Researcher: The target is an HPr-rel-A system PqqD family peptide chaperone from bacteria.

Target sequence: MKINPNLAINDTGFAFDPMTGHSYTLNSVALEIVQRLKQGQTEEEIATGLADEFDADPVIILKDLLDFIEILRNYELLEHE

Starting antibody Fv: VH: QVQLVQSGAEVKKPGSSVKVSCKASGGTISLFPISWVRQAPGQGLEWMGWIFPLFGITNYAQKFQGRVIITADESSNTAYMELNSLKSEDTAVYYCAKPQELITLGFRKKHATFSNIWGQGTMVTVSS VL: DIVLTQTPLSLPVSLGDQASISCRSSQSVVFPGGDTYLHWYLQKPGQSPKLLIYKVSNRFSGVPDRFSGSGSGTDFTLKISRVEAEDLGVYFCSQRARGGASTFGAGTKLELK

Structure prediction before any mutation:
Amino acid sequence: MKINPNLAINDTGFAFDPMTGHSYTLNSVALEIVQRLKQGQTEEEIATGLADEFDADPVIILKDLLDFIEILRNYELLEHE
Amino acid sequence: QVQLVQSGAEVKKPGSSVKVSCKASGGTISLFPISWVRQAPGQGLEWMGWIFPLFGITNYAQKFQGRVIITADESSNTAYMELNSLKSEDTAVYYCAKPQELITLGFRKKHATFSNIWGQGTMVTVSS
Amino acid sequence: DIVLTQTPLSLPVSLGDQASISCRSSQSVVFPGGDTYLHWYLQKPGQSPKLLIYKVSNRFSGVPDRFSGSGSGTDFTLKISRVEAEDLGVYFCSQRARGGASTFGAGTKLELK
């Protein structure tokens, strides 16, 4: 899965979708997730990386990650499949 | 809190141009989109375009494409709307505005904030 | 472009009356997040528009509870349960759902009989 290629994103978490005119702010963890999605990482790769970073259970992180990805899908911030 | 203050009223001849300024205070103009909307006397609101200076992205309403130029100067914290080839039907109050919706997307949380931030308006009169 | 059609264009009232204003969109205003991006503004003479209701039914900060919004699909309504003198002015619906463009209804003038 990939981020919508039209989404403008900067390094501090500001994002803008010129197709809708909507602005977003991403917290640091959300920005990291979006950047890893842009790099082509899988959900499992991202969850493992975040679990290592947080010293947390990757199963719990994956669940929360899938919930966040669904939010991105609902805002059409993911590329259509 | 962000405030938007616009330049003063202008009287213009047909065929000339006008450049209206919109200065932000209480915030950094590059960090949010700025929209331009006009209202002819006794008429409704008409969206003209927006700029997001951080990304250098503009979008113009089709009606104004080719006549409107929207810019921002980060050093003066000011956005500008220039309308060229003025006609009498361009007589209107011109507003700048910050968008109504800002969506915060966080890991394990989400919320939206809405603002109602408009400049005071700039009357532009186009007459012979 | 999405066209918003307001009715009525003029609404004469007495103070204390209930008022109802309709806004119909030419296409869906649902997107993104599944929210419906239909908003209501009040503009008083010589002032910029002020946000009253965002996303169909949410009152903006400081807006009295006599204002309510409702609707679904393409049909939306603003109601004022008891009109006060400060409520007089022109009401606009607006949308910003797709294309980056905002569009506005033509306005409904709420005025004393």

Modeller: Every structure and change in binding here comes from computation, not measurement.

Researcher: Numbering each chain sequentially, tell me whether VH p.Leu54Ser gains or loses predicted affinity.

Modeller: It loses affinity. Leu54, in CDR-H2, rests against target Asn10 and Phe14, whereas serine only grazes Asn10. A small polar side chain probably leaves the aromatic ring uncovered. The starting design remains the incumbent, the best so far, on which each step builds.

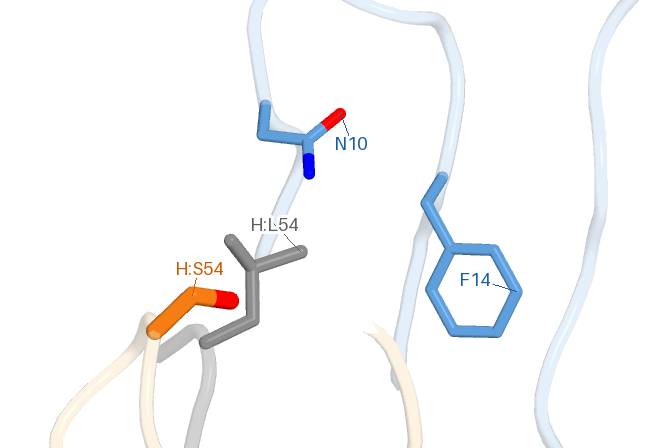
VH p.Leu54Ser beside target Asn10 and Phe14, with the old side chain gray, the new one orange and target residues blue. These views use one predicted model apiece and draw its polar contacts as dashes; the text counts only contacts that most of the models share.

Researcher: Is VH p.Leu54Trp + VL p.Gly99Pro expected to increase affinity?

Modeller: No, a decrease is expected. Trp54 keeps target Asn10 but loses Phe14, and neighbouring VH Phe55 loses target Phe14 and Ala15. In CDR-L3, Gly99 makes a backbone hydrogen bond with target Met19 that disappears with proline, which has no amide hydrogen to donate. Either edit could be responsible, and neither is kept.

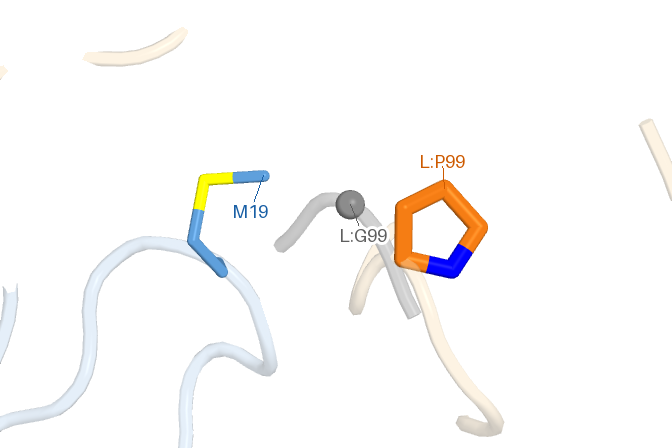
VL p.Gly99Pro near target Met19.

Researcher: Is predicted binding worse or better with VH p.Phe52Tyr + VL p.Arg96Lys?

Modeller: Better. Tyr52, in CDR-H2, preserves the aromatic contact with target Phe16. In CDR-L3, Arg96 hydrogen-bonds to the target's Gly21 backbone and, through its own backbone, to His22; lysine gives up Gly21 but still bonds to His22. VH Ile103 also gains contact with that histidine. These shifts don't clearly explain the gain or assign it to either edit. Both enter the incumbent.

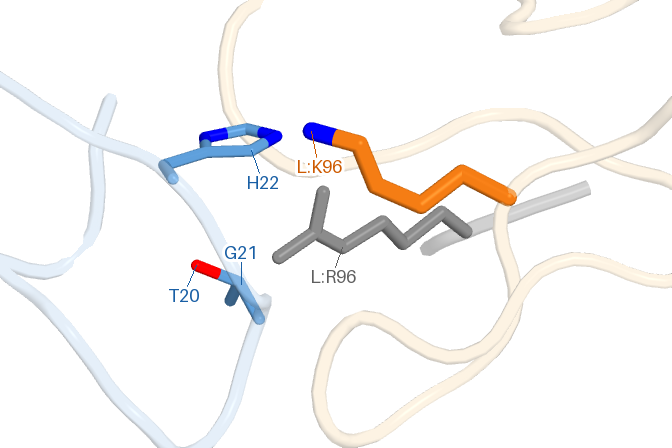
VL p.Arg96Lys with target Thr20, Gly21 and His22.

Researcher: Is modelled binding enhanced by VH p.Leu102Arg?

Modeller: No, diminished, so the edit is dropped. Leu102, in CDR-H3, lies along the target strand at Ser23, Tyr24 and Thr25. Arginine merely brushes Ser23 and Thr25, and VH Thr104 loses its hydrogen bond to Thr25. A long, charged side chain seems to sit poorly against this uncharged stretch.

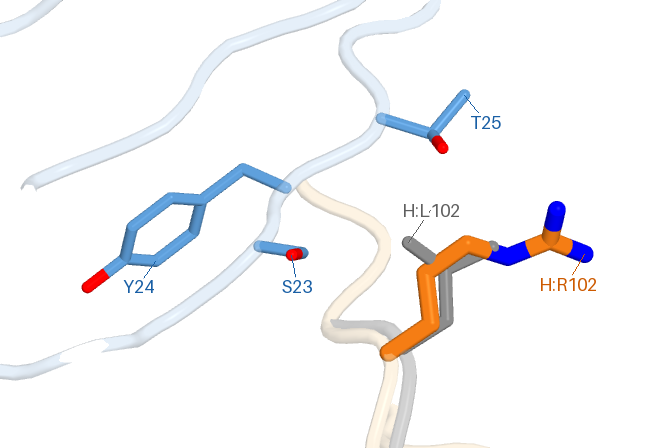
VH p.Leu102Arg alongside target Ser23, Tyr24 and Thr25.

Researcher: Identify the predicted impact of VH p.Leu54Val + VH p.Phe55Met on binding strength.

Modeller: It decreases. The shorter Val54 loses target Phe14 and hardly reaches Asn10. Phe55 spreads over target Ala8, Ile9, Asn10, Phe14, Ala15 and Phe16, and methionine lets go of Asn10 and Phe16. Both replacements are hydrophobic, so shape probably matters here too, though their effects can't be separated. The incumbent stands.

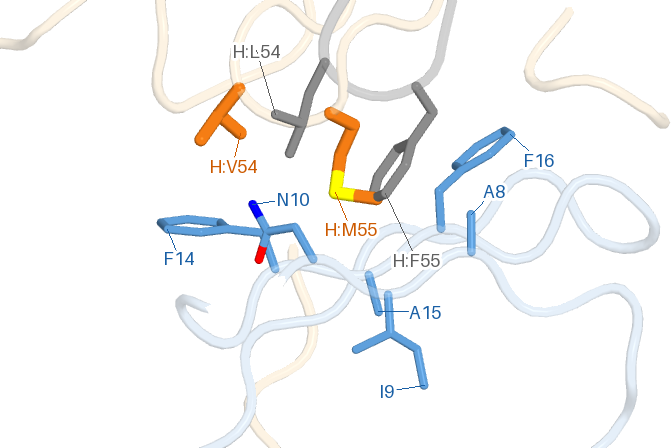
VH p.Leu54Val + VH p.Phe55Met against target Ala8 to Asn10 and Phe14 to Phe16.

Researcher: What's the computed binding outcome of VH p.Leu54Arg?

Modeller: A large reduction. The complex can no longer be placed reliably, so there are no new contacts to interpret. Replacing leucine with a long, charged side chain may disrupt the snug fit against target Asn10 and Phe14. Leucine stays.

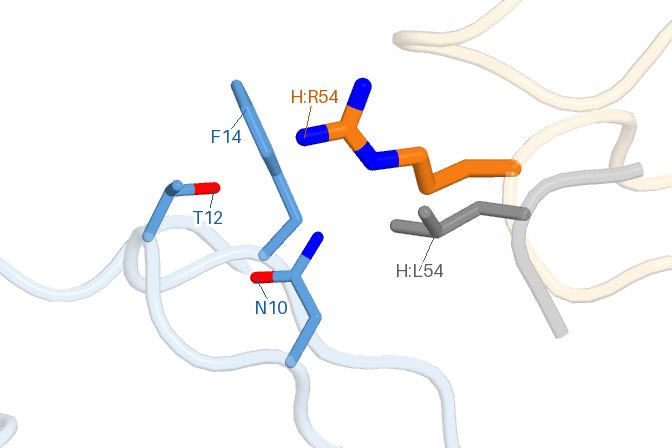
VH p.Leu54Arg near target Asn10, Thr12 and Phe14.

Researcher: Tell me whether VL p.Gly33Leu gains or loses affinity in the predictions.

Modeller: It gains affinity. Gly33, in CDR-L1, offers a backbone hydrogen bond to target Asn74. Leucine trades that for side-chain contact with Asn74 and Tyr75 at the end of a helix, while VL Pro32 regains target His22. Covering the tyrosine with a nonpolar group plausibly outweighs the lost bond. The edit joins the incumbent.

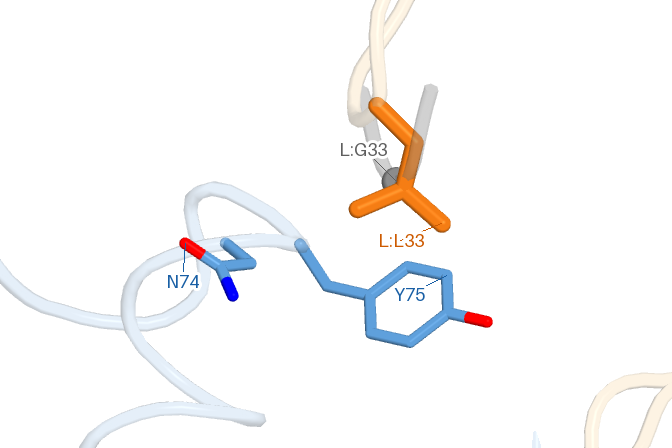
VL p.Gly33Leu beside target Asn74 and Tyr75.

Researcher: Is VH p.Phe32Leu expected to increase affinity?

Modeller: No, little change is expected. Phe32, in CDR-H1, has no consistent contact with the target, and leucine only skims target Ser23. The position appears peripheral, and the incumbent keeps phenylalanine.

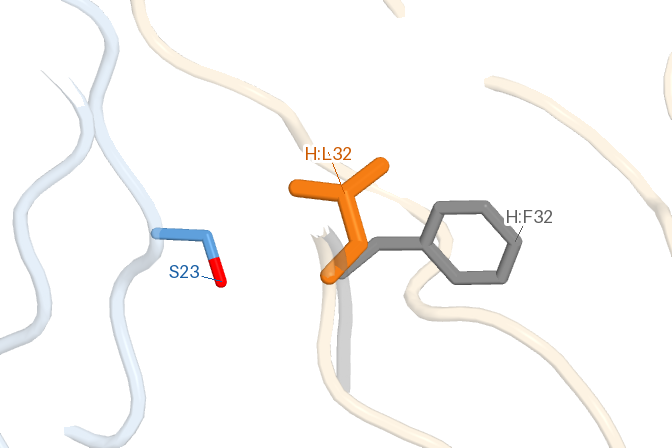
VH p.Phe32Leu near target Ser23.

Researcher: Is modelled binding worse or better with VH p.Tyr52Leu + VH p.Leu105Phe?

Modeller: Much worse. Leu52 still meets target Phe16, though without an aromatic ring. In CDR-H3, Phe105 retains leucine's contacts with target Tyr24 and Tyr75 and its backbone bonds to Thr25 and Asn27, and adds Leu26, Ile71 and Leu77. Those additions don't explain a loss. Crowding at VH 105 or poorer packing at VH 52 might, since VH Phe55 also loses target Ala15, and VL Pro32 and Arg98 lose target Thr20. Neither edit is kept.

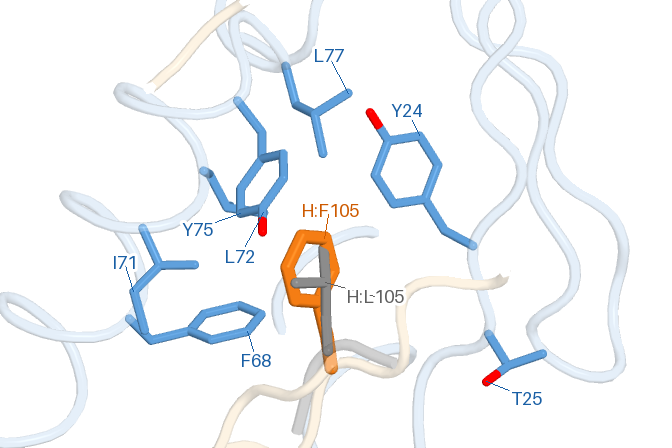
VH p.Leu105Phe among target Tyr24, Thr25, Phe68, Ile71, Leu72, Tyr75 and Leu77.

Researcher: Is predicted binding enhanced by VH p.Leu102His + VH p.Lys110Val?

Modeller: Yes, enhanced. His102 covers target Ser23, Tyr24 and Thr25 as leucine does, and adds hydrogen bonds to Ser23, including its backbone, and to Thr25, although VH Thr104 loses its own bond there. A compact polar ring plausibly suits these hydroxyl-bearing residues. Further along CDR-H3, Val110 keeps lysine's contact with target Ile71 but gives up Tyr75. Neither edit is isolated, so they share the credit and both enter the incumbent.

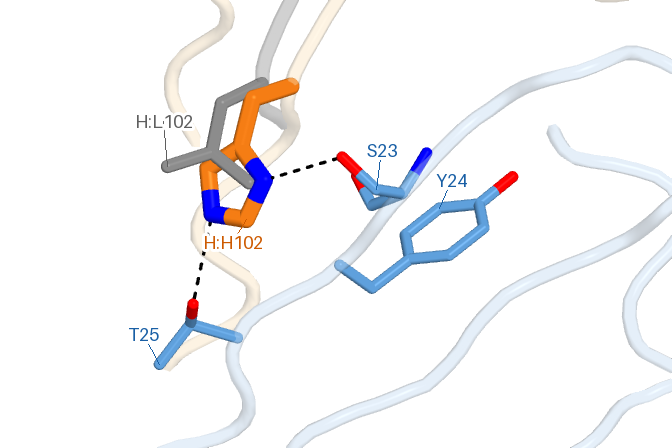
VH p.Leu102His alongside target Ser23, Tyr24 and Thr25.

Researcher: Identify the expected impact of VH p.Arg108Val on binding strength.

Modeller: It falls sharply. Arg108, in CDR-H3, forms a salt bridge with Asp64 on a target helix. Valine is short and uncharged and finds no lasting contact, while VL Pro32 also slips from target Thr20, His22 and Tyr75. The charge pair likely anchors the loop, and arginine stays.

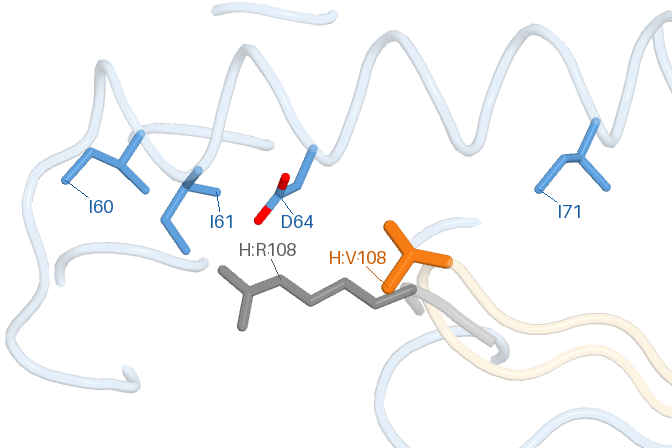
VH p.Arg108Val near target Ile60, Ile61, Asp64 and Ile71.

Researcher: What's the predicted binding outcome of VH p.Phe55Leu + VH p.Thr104Ala?

Modeller: A large reduction, with no dependable pose for the complex. In the incumbent, Phe55 covers target Ala8, Ile9 and Phe14 through Phe16, while Thr104 only brushes target Thr25. That makes the missing ring the likelier cause, but threonine could also help shape CDR-H3. Both edits are discarded.

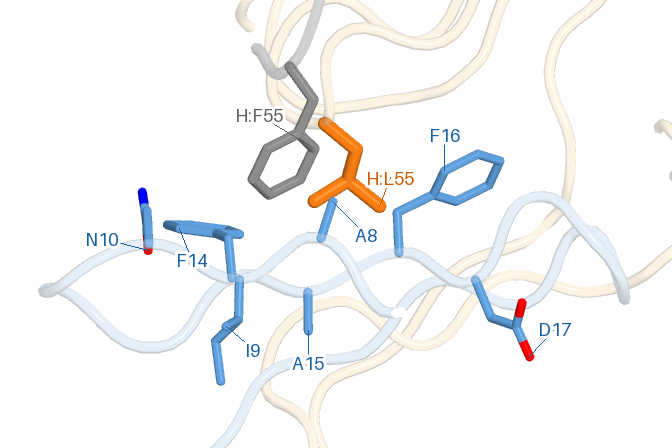
VH p.Phe55Leu, overlaid on the incumbent's pose, with target Ala8 to Asn10 and Phe14 to Asp17.

Researcher: Tell me whether VL p.Gly100Asp gains or loses computed affinity.

Modeller: It loses a great deal. Gly100, in CDR-L3, lightly touches target Pro18, and aspartate just grazes Pro18 and Met19. Elsewhere, VH His102 loses its bond to the target's Ser23 backbone and VH Ile103 leaves target His22. A charge beside this nonpolar loop may be costly, or the turn may need glycine's flexibility. Glycine stays.

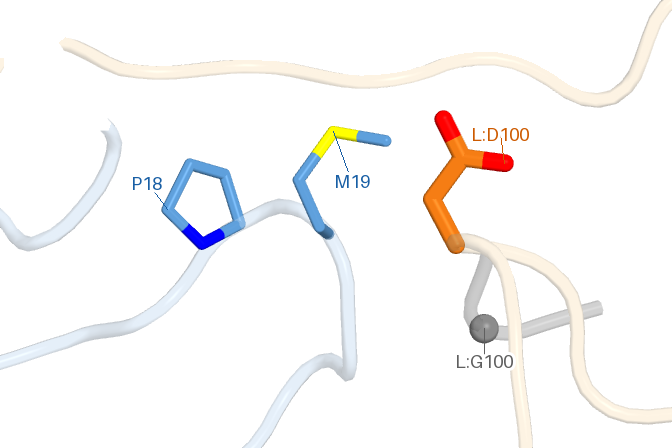
VL p.Gly100Asp beside target Pro18 and Met19.

Researcher: Is VH p.Leu54Phe + VL p.Phe31Trp expected to increase affinity?

Modeller: No, a decrease is expected. Phe54 meets target Asn10 instead of Phe14. In CDR-L1, Trp31 keeps phenylalanine's contact with target Thr20, but adjacent Pro32 loses target Thr20, His22 and Tyr75. Extra bulk at either site may upset the fit, and the incumbent is unchanged.

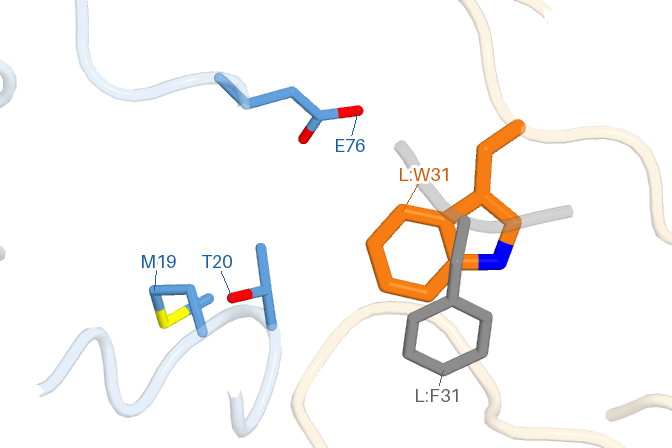
VL p.Phe31Trp with target Met19, Thr20 and Glu76.

Researcher: Is predicted binding worse or better with VH p.Gly106Thr?

Modeller: Neither; it is about the same. Gly106, in CDR-H3, skims target Asn27, Ala30 and Phe68. Threonine settles against Asn27, while VH Leu105 loses target Tyr75, so gain and loss may cancel. The edit isn't carried forward.

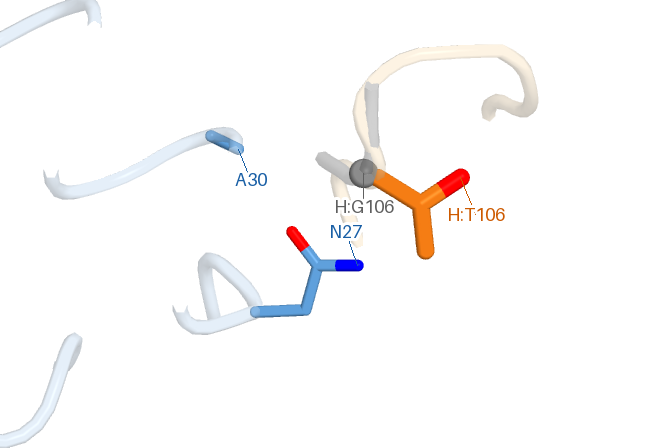
VH p.Gly106Thr near target Asn27 and Ala30.

Researcher: Is modelled binding enhanced by VH p.Phe107Ile + VL p.Phe31Ile?

Modeller: No, diminished. Phe107, in CDR-H3, nestles among the target's helical Val29, Ile33, Asp64, Leu65 and Phe68, and isoleucine no longer reaches Leu65. VL Ile31 loses target Thr20, and VL Pro32 again loses its hold on target Thr20, His22 and Tyr75. Either ring may fill space that isoleucine cannot, and both phenylalanines stay.

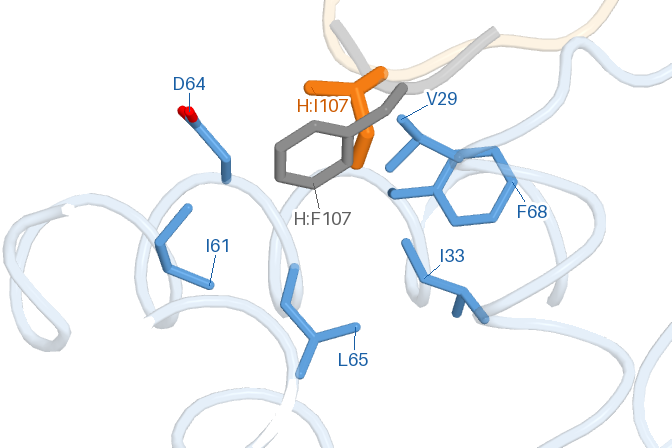
VH p.Phe107Ile among target Val29, Ile33, Ile61, Asp64, Leu65 and Phe68.

Researcher: Identify the computed impact of VH p.Trp50Met on binding strength.

Modeller: It is essentially unaffected. Trp50, in CDR-H2, touches target Phe16 and Pro18, and methionine keeps only Phe16. VH Ile57 gains contact with Phe16, perhaps compensating. The incumbent retains tryptophan.

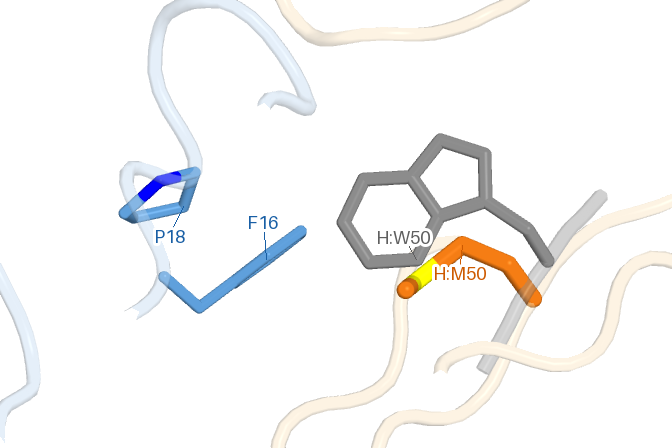
VH p.Trp50Met beside target Phe16 and Pro18.

Researcher: What's the expected binding outcome of VH p.Phe55Asn + VH p.Arg108Lys?

Modeller: A reduction. Small, polar Asn55 abandons most of phenylalanine's patch, scarcely reaching target Ala8, and VH Leu54 loses target Phe14. Lys108 preserves the salt bridge with target Asp64. That points toward position 55, without proving lysine harmless. Neither edit is kept.

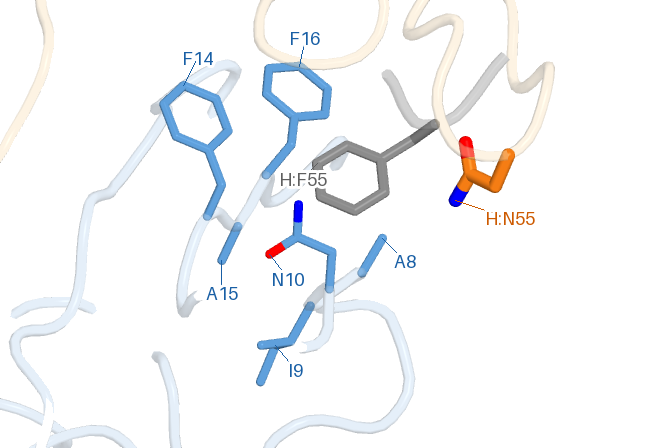
VH p.Phe55Asn with target Ala8 to Asn10 and Phe14 to Phe16.

Researcher: Which design is best overall?

Modeller: The incumbent carrying VH p.Phe52Tyr + VH p.Leu102His + VH p.Lys110Val + VL p.Gly33Leu + VL p.Arg96Lys. It is predicted to bind far better than the start, with a confidently modelled interface.

Final design: VH: QVQLVQSGAEVKKPGSSVKVSCKASGGTISLFPISWVRQAPGQGLEWMGWIYPLFGITNYAQKFQGRVIITADESSNTAYMELNSLKSEDTAVYYCAKPQEHITLGFRKVHATFSNIWGQGTMVTVSS VL: DIVLTQTPLSLPVSLGDQASISCRSSQSVVFPLGDTYLHWYLQKPGQSPKLLIYKVSNRFSGVPDRFSGSGSGTDFTLKISRVEAEDLGVYFCSQKARGGASTFGAGTKLELK

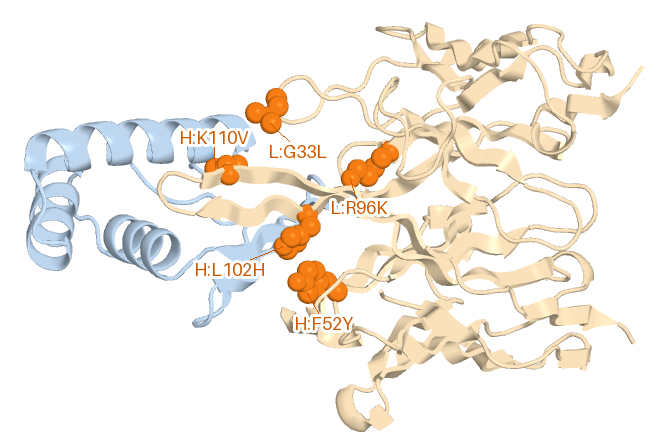
The final complex, with the target pale blue, the binder pale orange and side chains that differ from the start as orange spheres.

Researcher: What does this target want from a binder?

Modeller: The predictions favor hydrophobic cover over the target strands around Phe14 and Phe16, with leucine at VH 54, phenylalanine at VH 55 and probably an aromatic ring at VH 52. They favor CDR-H3 pairing its backbone with target Ser23, Thr25 and Asn27 through VH Ile103 and Leu105, with histidine at VH 102 adding hydrogen bonds. The target helices appear to suit phenylalanine at VH 107 and a positive charge at VH 108 facing Asp64. Leucine at VL 33 covers target Tyr75, while VL Phe31, Gly99 and Gly100 lie along the target's Pro18 to Thr20 loop.

The predictions disfavor serine or arginine at VH 54, arginine at VH 102, valine at VH 108 and aspartate at VL 100. Other replacements at VH 54, any tried at VH 55 or VL 31, phenylalanine at VH 105 and proline at VL 99 also look risky, though they appear only in combinations. VH 32, 50 and 106 tolerate the edits tried, without predicted benefit.